Engineer: The target is an EAL domain-containing protein from Acidobacteriota: MNSAILDSILSGNRPAVTFAHPIVELKAGHTVARELLTRFHVDGGGMRTVGDLLTDTSLSPESRVRLDLLCLEAVFTALERHPVTDHLLFVNLAPLTLEHPGFWKRLEPWLWHLSIPPHRVVLEITESFGGMDPSRLEASARRLRDLGLRIAVDDLGSGIASLAHMSRLSPDFFKVDRSLVAGVDRRPYQAALLNALAHFASRMRVGYIVEGIETGAELQAVIDADVPWGQGFIFGEPEPMVLP

The starting design is a 64-residue minibinder: MLEIRRKDNGDLMILVFPDDDDSDDDDDEVLLALILPKEDADDPRAIEIFDLFIEIMRAADEAR

Computed backbone of the complex, before any changes:
């Protein structure tokens, strides 16, 4: 099922649709950034994210990069046609794609056509960095910064994060997933951990975002932990970026 | 609860577990894991981040 959909996407037979999910400055209560998400139509009229399509299907490294480049093309095309001028824009990028020449060949033309400054674009490097050469990651991060782009990493949570990635990428943001937020209103040690991470982020001078806030009780606990930015279904679900 | 473990390949791991009071189930549940790869064990930038994380997590444990 998913493999047939993925094959159709890679053949160019299913167009990408760009969605936006708000990231909120928690004390002020207003949107400061948006995560741009790519979805594809599936049989039965629904839409699926890349993550959903990959849950039971693996792709070759070449196909995974091709998929990522299709998603990036769709995101940058949507930004060219429907610019969002007041927010940071988080754009997902797989580590394999960061190291691929095809990404770099496309990146500068994409930035040239943007109506917003590159420093409003934050490349969120998703998935595990396993097997990547740290020196090449560091060089790629410098190249992104030289182009004016910002970097986020999203593997701080129940997964395993590498301190080499924090050191070598020098990210502008890190994200903490729902596993540290779920039920936090009833879990004092988790709340203390979120607060400790706020101090860590402050000392590192790195932005700090928690994901997956779903209830008002969770939101209040996250605010009480001095977490600066957050996202989750409590602030609404992702919505299409297409203007009428 | 913070633990530091050395893996067979020489990497160091920082593991953060819930307190028994916060956990309903399994004391093996890991809230957060960070790795310092052995090839970065002599990198001052990576060591500084490692030490800062431990300092802050231990202070949070003591404040409870």
């Amino acid at each position: 099922m998913n493999s047939a959909i993925l094959d159709s996407i890679l053949s160019g037979n299913r167009p990408a649709v760009t969605f936006a999910h708000p990231i909120v400055e928690l004390k002020a209560g207003h949107t400061v950034a948006r995560e741009l998400l790519t979805r594809f139509h599936v049989d039965g009229g629904g839409m699926r994210t890349v993550g959903d399509l990959l849950t039971d299907t693996s792709l070759s490294p070449e196909s995974r990069v091709r998929l990522d480049l299709l998603c990036l093309e769709a995101v940058f095309t949507a930004l060219e046609r429907h610019p969002v001028t007041d927010h940071l824009l988080f754009v997902n990028l797989a580590p394999l794609t960061l190291e691929h020449p095809g990404f770099w060949k496309r990146l500068e033309p994409w930035l040239w056509h943007l109506s917003i400054p590159p420093h409003r674009v934050v490349l969120e490097i998703t998935e595990s960095f396993g097997g990547m050469d740290p020196s090449r990651l560091e060089a790629s991060a410098r190249r992104l910064r030289d182009l004016g782009l910002r970097i986020a990493v999203d593997d701080l949570g129940s997964g395993i994060a590498s301190l080499a990635h924090m050191s070598r990428l020098s990210p502008d943001f890190f994200k903490v997933d729902r596993s540290l937020v779920a039920g936090v209103d009833r879990r004092p040690y988790q709340a203390a951990l979120l607060n400790a991470l706020a101090h860590f982020a402050s000392r590192m001078r790195v932005g700090y975002i928690v994901e997956g806030i779903e209830t008002g009780a969770e939101l209040q606990a996250v605010i009480d932990a001095d977490v600066p930015w957050g996202q989750g279904f409590i602030f609404g679900e992702p919505e299409p970026m297409v203007l009428p | 609860m913070l633990e530091i473990r050395r893996k067979d390949n020489g990497d160091l791991m920082i593991l953060v577990f819930p307190d028994d009071d916060d956990s309903d189930d399994d004391d093996d549940e890991v809230l957060l894991a960070l790795i310092l790869p052995k090839e970065d064990a002599d990198d001052p930038r990576a060591i500084e981040i490692f030490d800062l994380f431990i300092e802050i997590m231990r202070a949070a444990d003591e404040a409870r």

How does it sit?

Analyst: Every structure and outcome here is computed, not measured. Residues numbered up to 64 are the binder's, and those above 100 the target's. The binder's third strand pairs with the target loop at Ala161 and Leu163. Its helix covers a hydrophobic patch around Phe200, and several binder segments surround Tyr189.

Engineer: The first step is Ile56→Val, where the helix meets Ala196, His199 and Phe200. What happens?

Analyst: It outperforms the start in silico and becomes the parent, the design that later replacements build on. Valine keeps Ala196 and Phe200 while releasing His199. The smaller side chain may let the helix settle more comfortably.

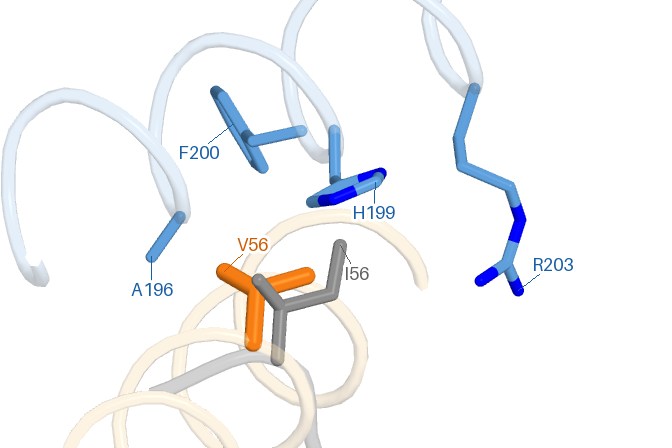
Ile56→Val beside Ala196, His199 and Phe200, with the old side chain gray, the new one orange and target residues blue. Throughout, dashed lines are the polar contacts of just the one model drawn; only those that persist from model to model count as bonds in the text.

Engineer: What about Ala33→Gly, Leu34→Asp and Arg64→Leu? The two strand residues contact Ile160, Ala161 and Leu163, and Arg64 rests on Tyr189.

Analyst: The prediction is level, so the parent stays. Gly33 hydrogen-bonds to the backbone of residues 157–159, Asp34 to that of Ser162 and Leu163, and Leu64 adds Pro188. New bonds may offset lost packing.

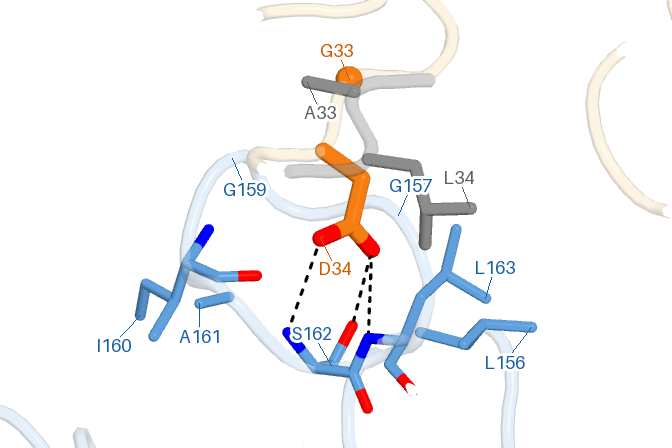
Leu34→Asp and Ala33→Gly along the target loop from Leu156 to Leu163.

Engineer: And Phe17→Ile, Val56→Ile and Arg64→Val? Phe17 grazes Tyr189, Arg64 lies against it, and Val56 touches Ala196 and Phe200.

Analyst: This comes out behind in the prediction. Ile56 regains His199, while the other two keep their partner. Undoing the earlier gain is a plausible cause, though it isn't isolated here.

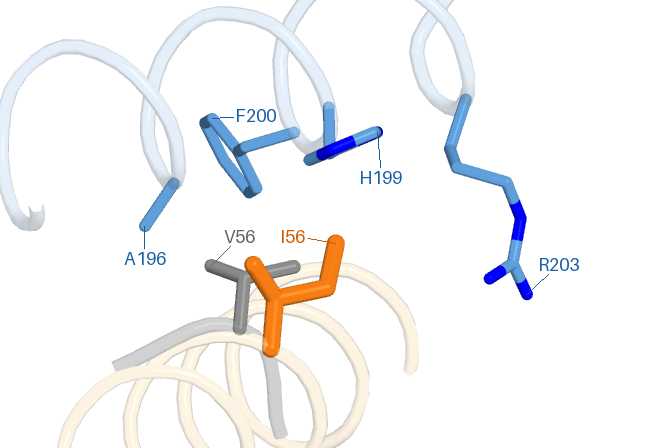
Val56→Ile near Ala196, His199 and Phe200.

Engineer: What does Asp24→Glu do, at a loop position with no lasting target contact?

Analyst: It is computed to be neutral. Glutamate keeps the charge and likewise finds no partner.

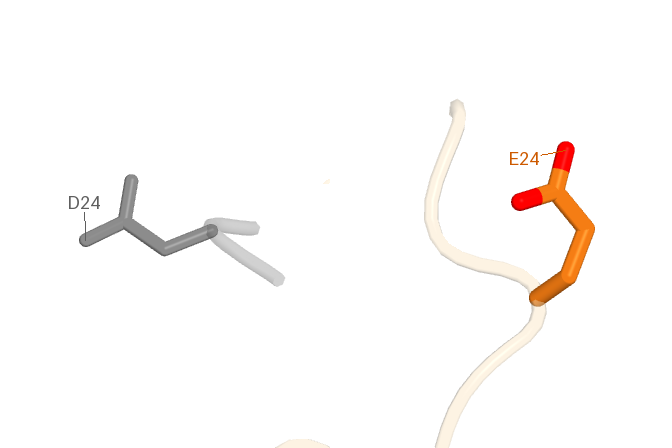
Asp24→Glu, with the old binder overlaid on the new pose and no target residue close enough to draw.

Engineer: Ile35 touches Ile160 and forms backbone hydrogen bonds with Ala161 and Leu163. How does Ile35→Asp fare?

Analyst: It ties with the parent in silico. Aspartate only brushes Ile160, Ala161 and Ala164, and the contacts don't explain why that loss is tolerated.

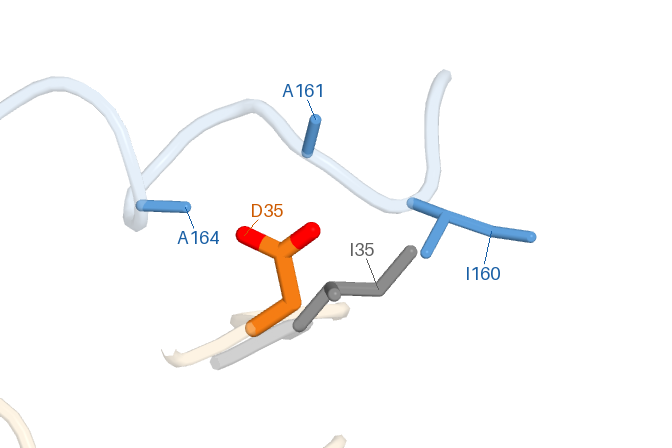
Ile35→Asp beside Ile160, Ala161 and Ala164.

Engineer: And Ala46→Val, where the helix just reaches Leu163 and Ser167?

Analyst: The prediction hardly moves. Valine also skims Ala164, but apparently adds little real packing.

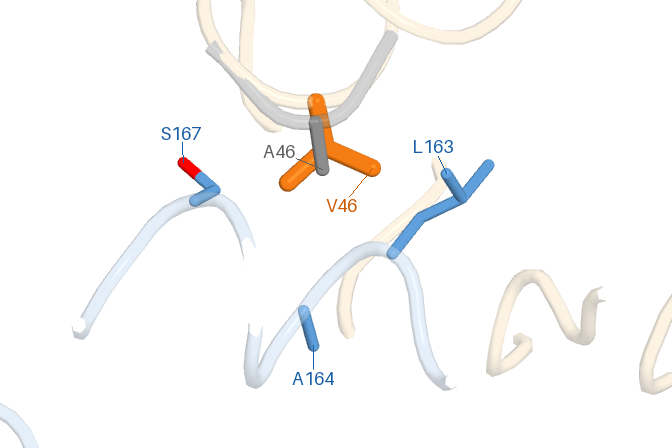
Ala46→Val facing Leu163, Ala164 and Ser167.

Engineer: Pro37 sits in a loop, lightly touching Ser162 and Ala164. What about Pro37→Lys?

Analyst: The predicted effect is negligible. Lysine makes no stable contact, suggesting a peripheral position. The parent still carries only Ile56→Val.

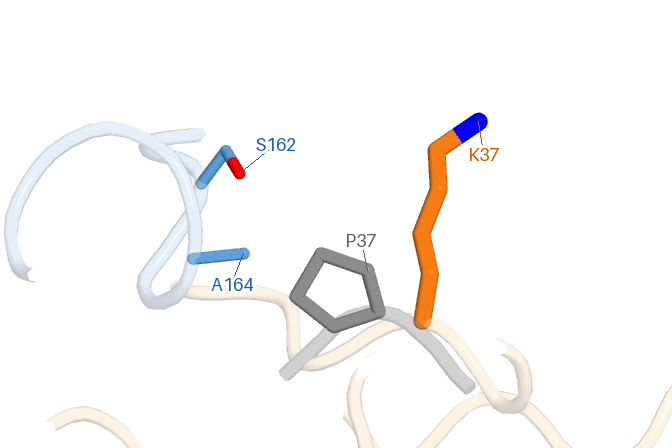
Pro37→Lys near Ser162 and Ala164.

Engineer: Next come Pro18→Asn, Ala46→Thr and Ile49→Trp. Pro18 grazes Tyr189, and Ala46 skims Leu163 and Ser167. Helix residue Ile49 contacts Leu163, Met166, Ser167, Phe200 and Met204.

Analyst: The trio comes out ahead in the prediction and is carried forward. Trp49 trades Leu163 for Pro171, while Thr46 presses against Leu163 and Ala164 and hydrogen-bonds to Ser167. Asn18 stays marginal, but binder residues Asp20 and Glu29 now engage Arg187. Fuller packing and added polar bonds may both help, though no replacement can take sole credit.

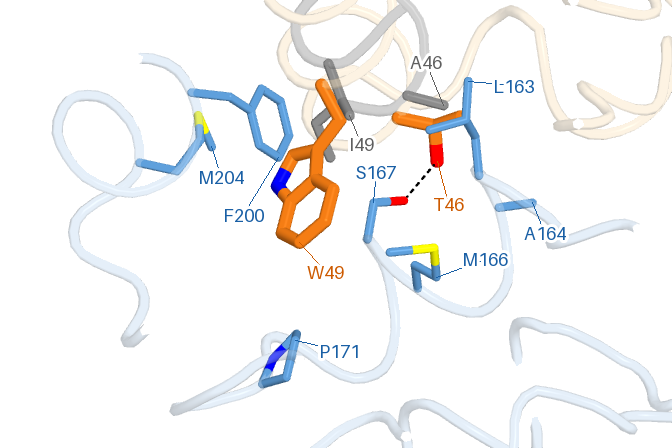
Ile49→Trp and Ala46→Thr among Leu163, Ser167, Pro171 and Phe200.

Engineer: How about Leu2→Ile, Met13→Lys and Ala33→Leu? Leu2 brushes Tyr189, and the other two lie against Ile160.

Analyst: They underperform in silico. Ile2 and Leu33 keep the same partners, but Lys13 leaves Ile160. Lost hydrophobic cover, or crowding at position 33, could be responsible.

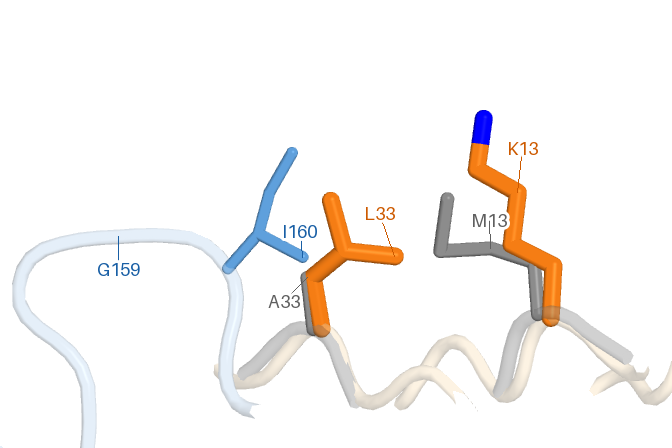
Ala33→Leu and Met13→Lys near Gly159 and Ile160.

Engineer: Glu29 forms a salt bridge with Arg187, Glu48 touches Met204, and Arg64 meets Tyr189. What of Glu29→Trp, Glu48→Ile and Arg64→Ile?

Analyst: The predicted effect is negative. Ile48 retains Met204 and Ile64 adds Ala192, but Trp29 offers Arg187 only packing, and Asp20 loses its hydrogen bond to the Tyr189 backbone. Together, these polar losses may outweigh the extra contact.

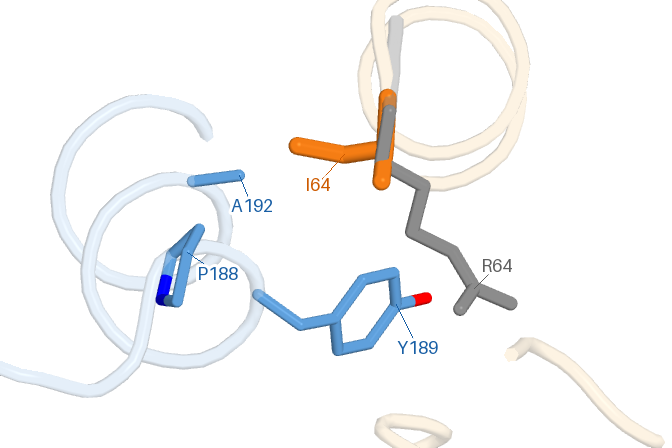
Arg64→Ile beside Pro188, Tyr189 and Ala192.

Engineer: And Leu2→Phe with Arg64→Ala? Both old residues reach Tyr189, Leu2 only faintly.

Analyst: The pair is computed to be about even with the parent, and both contacts persist. The Glu29 salt bridge disappears, so it seems dispensable here.

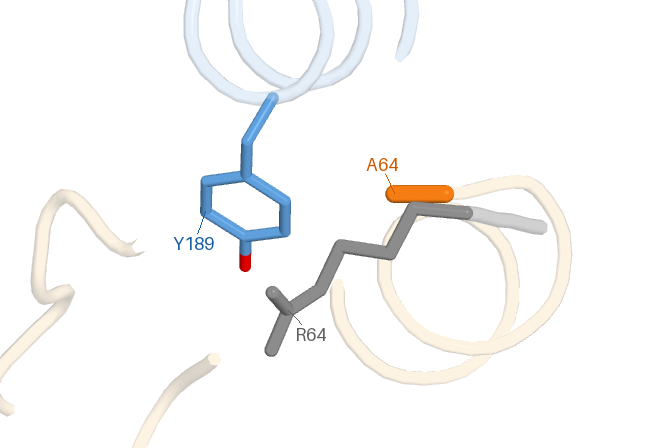
Arg64→Ala next to Tyr189.

Engineer: On the third strand, Leu31 contacts Gln190 and Leu193, while Ala33 meets Ile160 and pairs with Ala161. What do Leu31→His and Ala33→Tyr do?

Analyst: They come out far behind in the prediction, although His31 adds Leu180 and Tyr189, and Tyr33 preserves the pairing. A polar ring among leucines, or bulk against the target loop, may be costly despite those contacts.

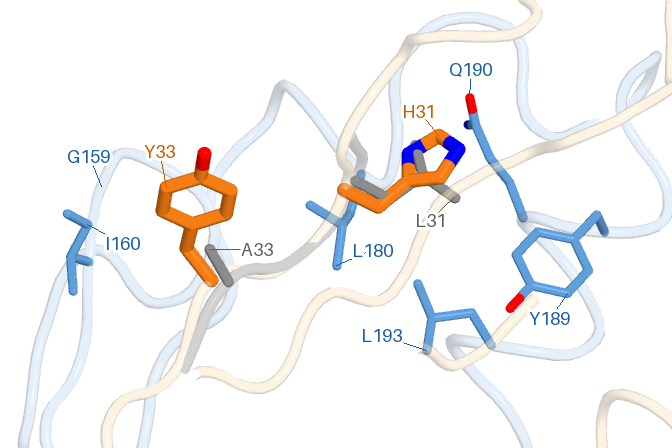
Leu31→His and Ala33→Tyr with Ile160, Leu180, Tyr189 and Leu193.

Engineer: What about Ala33→Val, Ile35→Asn and Thr46→Tyr? Ala33 and Ile35 flank Ile160 and supply the strand pairing, and Thr46 bonds to Ser167.

Analyst: This is computed to be strongly unfavorable. Val33 shifts to Gly159, both strand positions lose Ile160 and Ala161, and Tyr46 drops the Ser167 bond. Since position 35 tolerated aspartate earlier, the other replacements or the combination look more suspect.

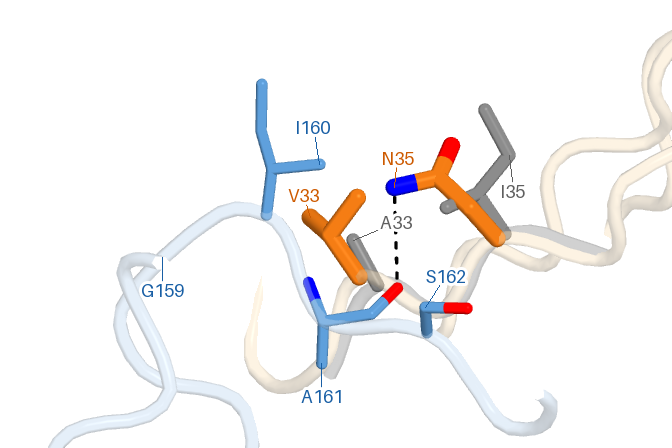
Ile35→Asn and Ala33→Val along Gly159, Ile160, Ala161 and Ser162.

Engineer: Loop residue Asp20 touches Arg187 and bonds to the Tyr189 backbone, and Glu48 rests on Met204. How do Asp20→Tyr and Glu48→Phe fare?

Analyst: They underperform the parent in silico. Phe48 keeps Met204, but Tyr20 merely grazes Tyr189, so the loop has probably lost a useful polar anchor.

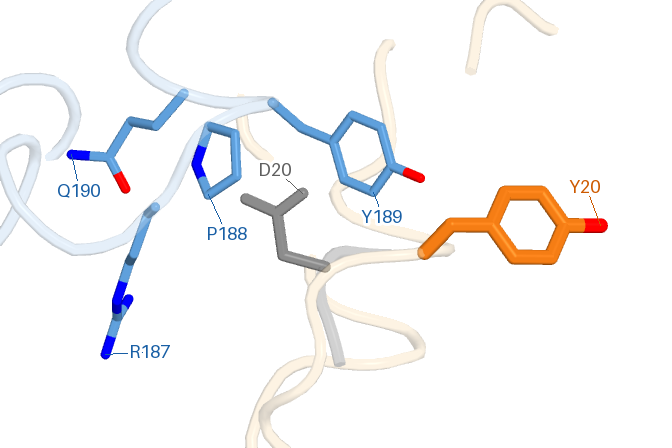
Asp20→Tyr near Arg187, Pro188, Tyr189 and Gln190.

Engineer: And Glu29→Ile with Glu55→Tyr? These glutamates pair with Arg187 and Arg203, respectively.

Analyst: The effect is negative in the prediction. Neither new residue holds a target contact. Removing both salt bridges is the likely cost, though their shares can't be separated.

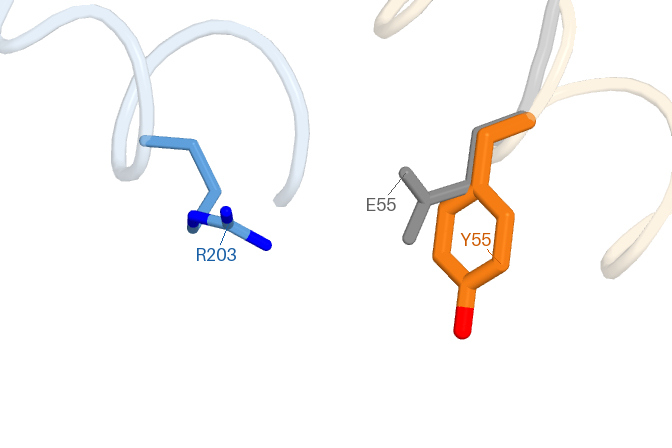
Glu55→Tyr near Arg203.

Engineer: What about Asp19→Leu and Arg64→Met? Asp19 skims Tyr189 from a loop, and Arg64 leans on it.

Analyst: The pair is computed to be favorable and joins the parent. Leu19 settles against Tyr189, Met64 spans Pro188, Tyr189 and Ala192, and Asp20 gains a bond to the Gln190 backbone. Enclosing the tyrosine ring more fully may help, but hydrophobicity at position 64 is no guarantee, as the steps containing leucine, valine or isoleucine there brought no gain.

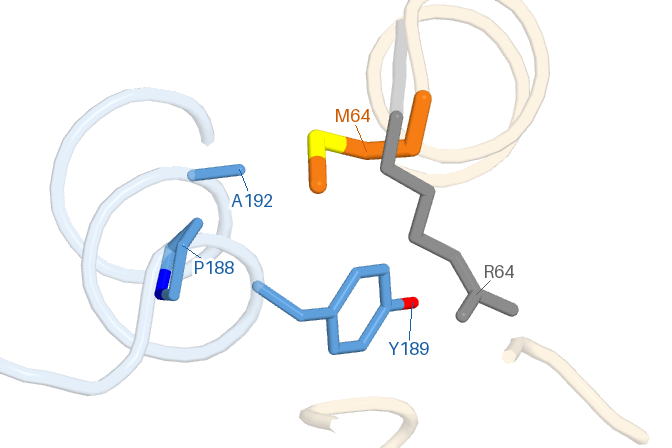
Arg64→Met beside Pro188, Tyr189 and Ala192.

Engineer: And Asp8→Pro with Arg45→Thr? Asp8 has no regular partner, while Arg45 forms a salt bridge with Glu138 and touches Ser167.

Analyst: The result is a draw in silico, so the parent stays. Thr45 keeps Ser167 without the salt bridge, which suggests that this charge pair contributes little.

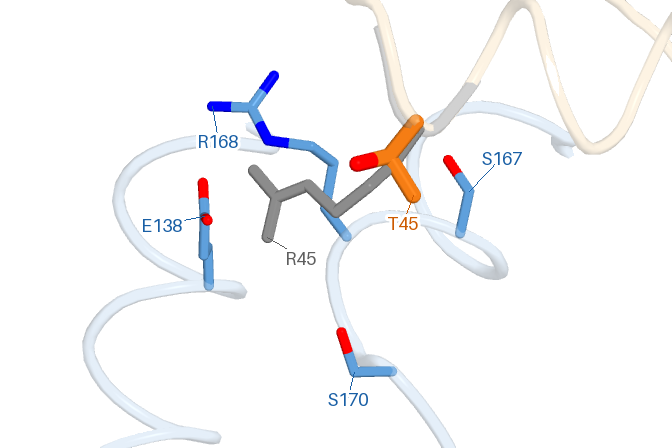
Arg45→Thr with Glu138, Ser167 and Arg168.

Engineer: Which design is best overall?

Analyst: The one carrying Pro18→Asn, Asp19→Leu, Ala46→Thr, Ile49→Trp, Ile56→Val and Arg64→Met. It comes out far ahead of the start, with a confidently predicted interface. Its sequence is: MLEIRRKDNGDLMILVFNLDDDSDDDDDEVLLALILPKEDADDPRTIEWFDLFIEVMRAADEAM

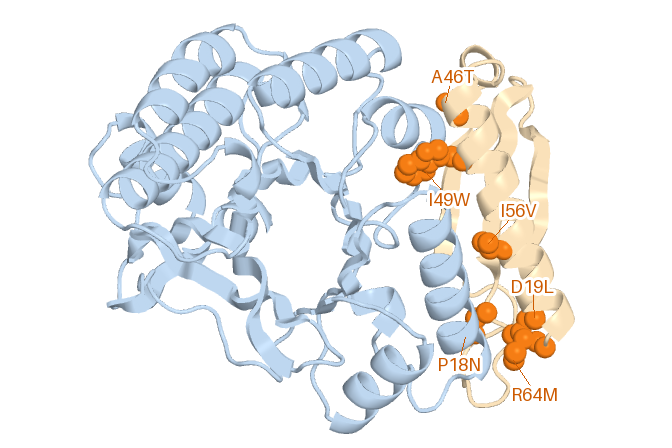
The final complex, with the target pale blue, the binder pale orange and side chains that differ from the start as orange spheres.

Engineer: What does this target want from a binder?

Analyst: The predictions favor three contact regions, although most of the evidence comes from grouped replacements. One is a strand paired with the target's Ala161 and Leu163, with a small residue at binder position 33, leucine at 31, and neighboring Met13 covering Ile160.

Another is a helix across the Phe200 patch, with large Trp49, compact Val56, Thr46 bonding to Ser167, and Glu55 facing Arg203. The third surrounds Tyr189 with nonpolar Leu19 and Met64, supported by acidic Asp20 and Glu29 near Arg187.

The predictions disfavor combinations that enlarge position 33, put polar residues at 13 or 31, or exchange the acids at 20, 29, 48 and 55 for hydrophobic or aromatic side chains.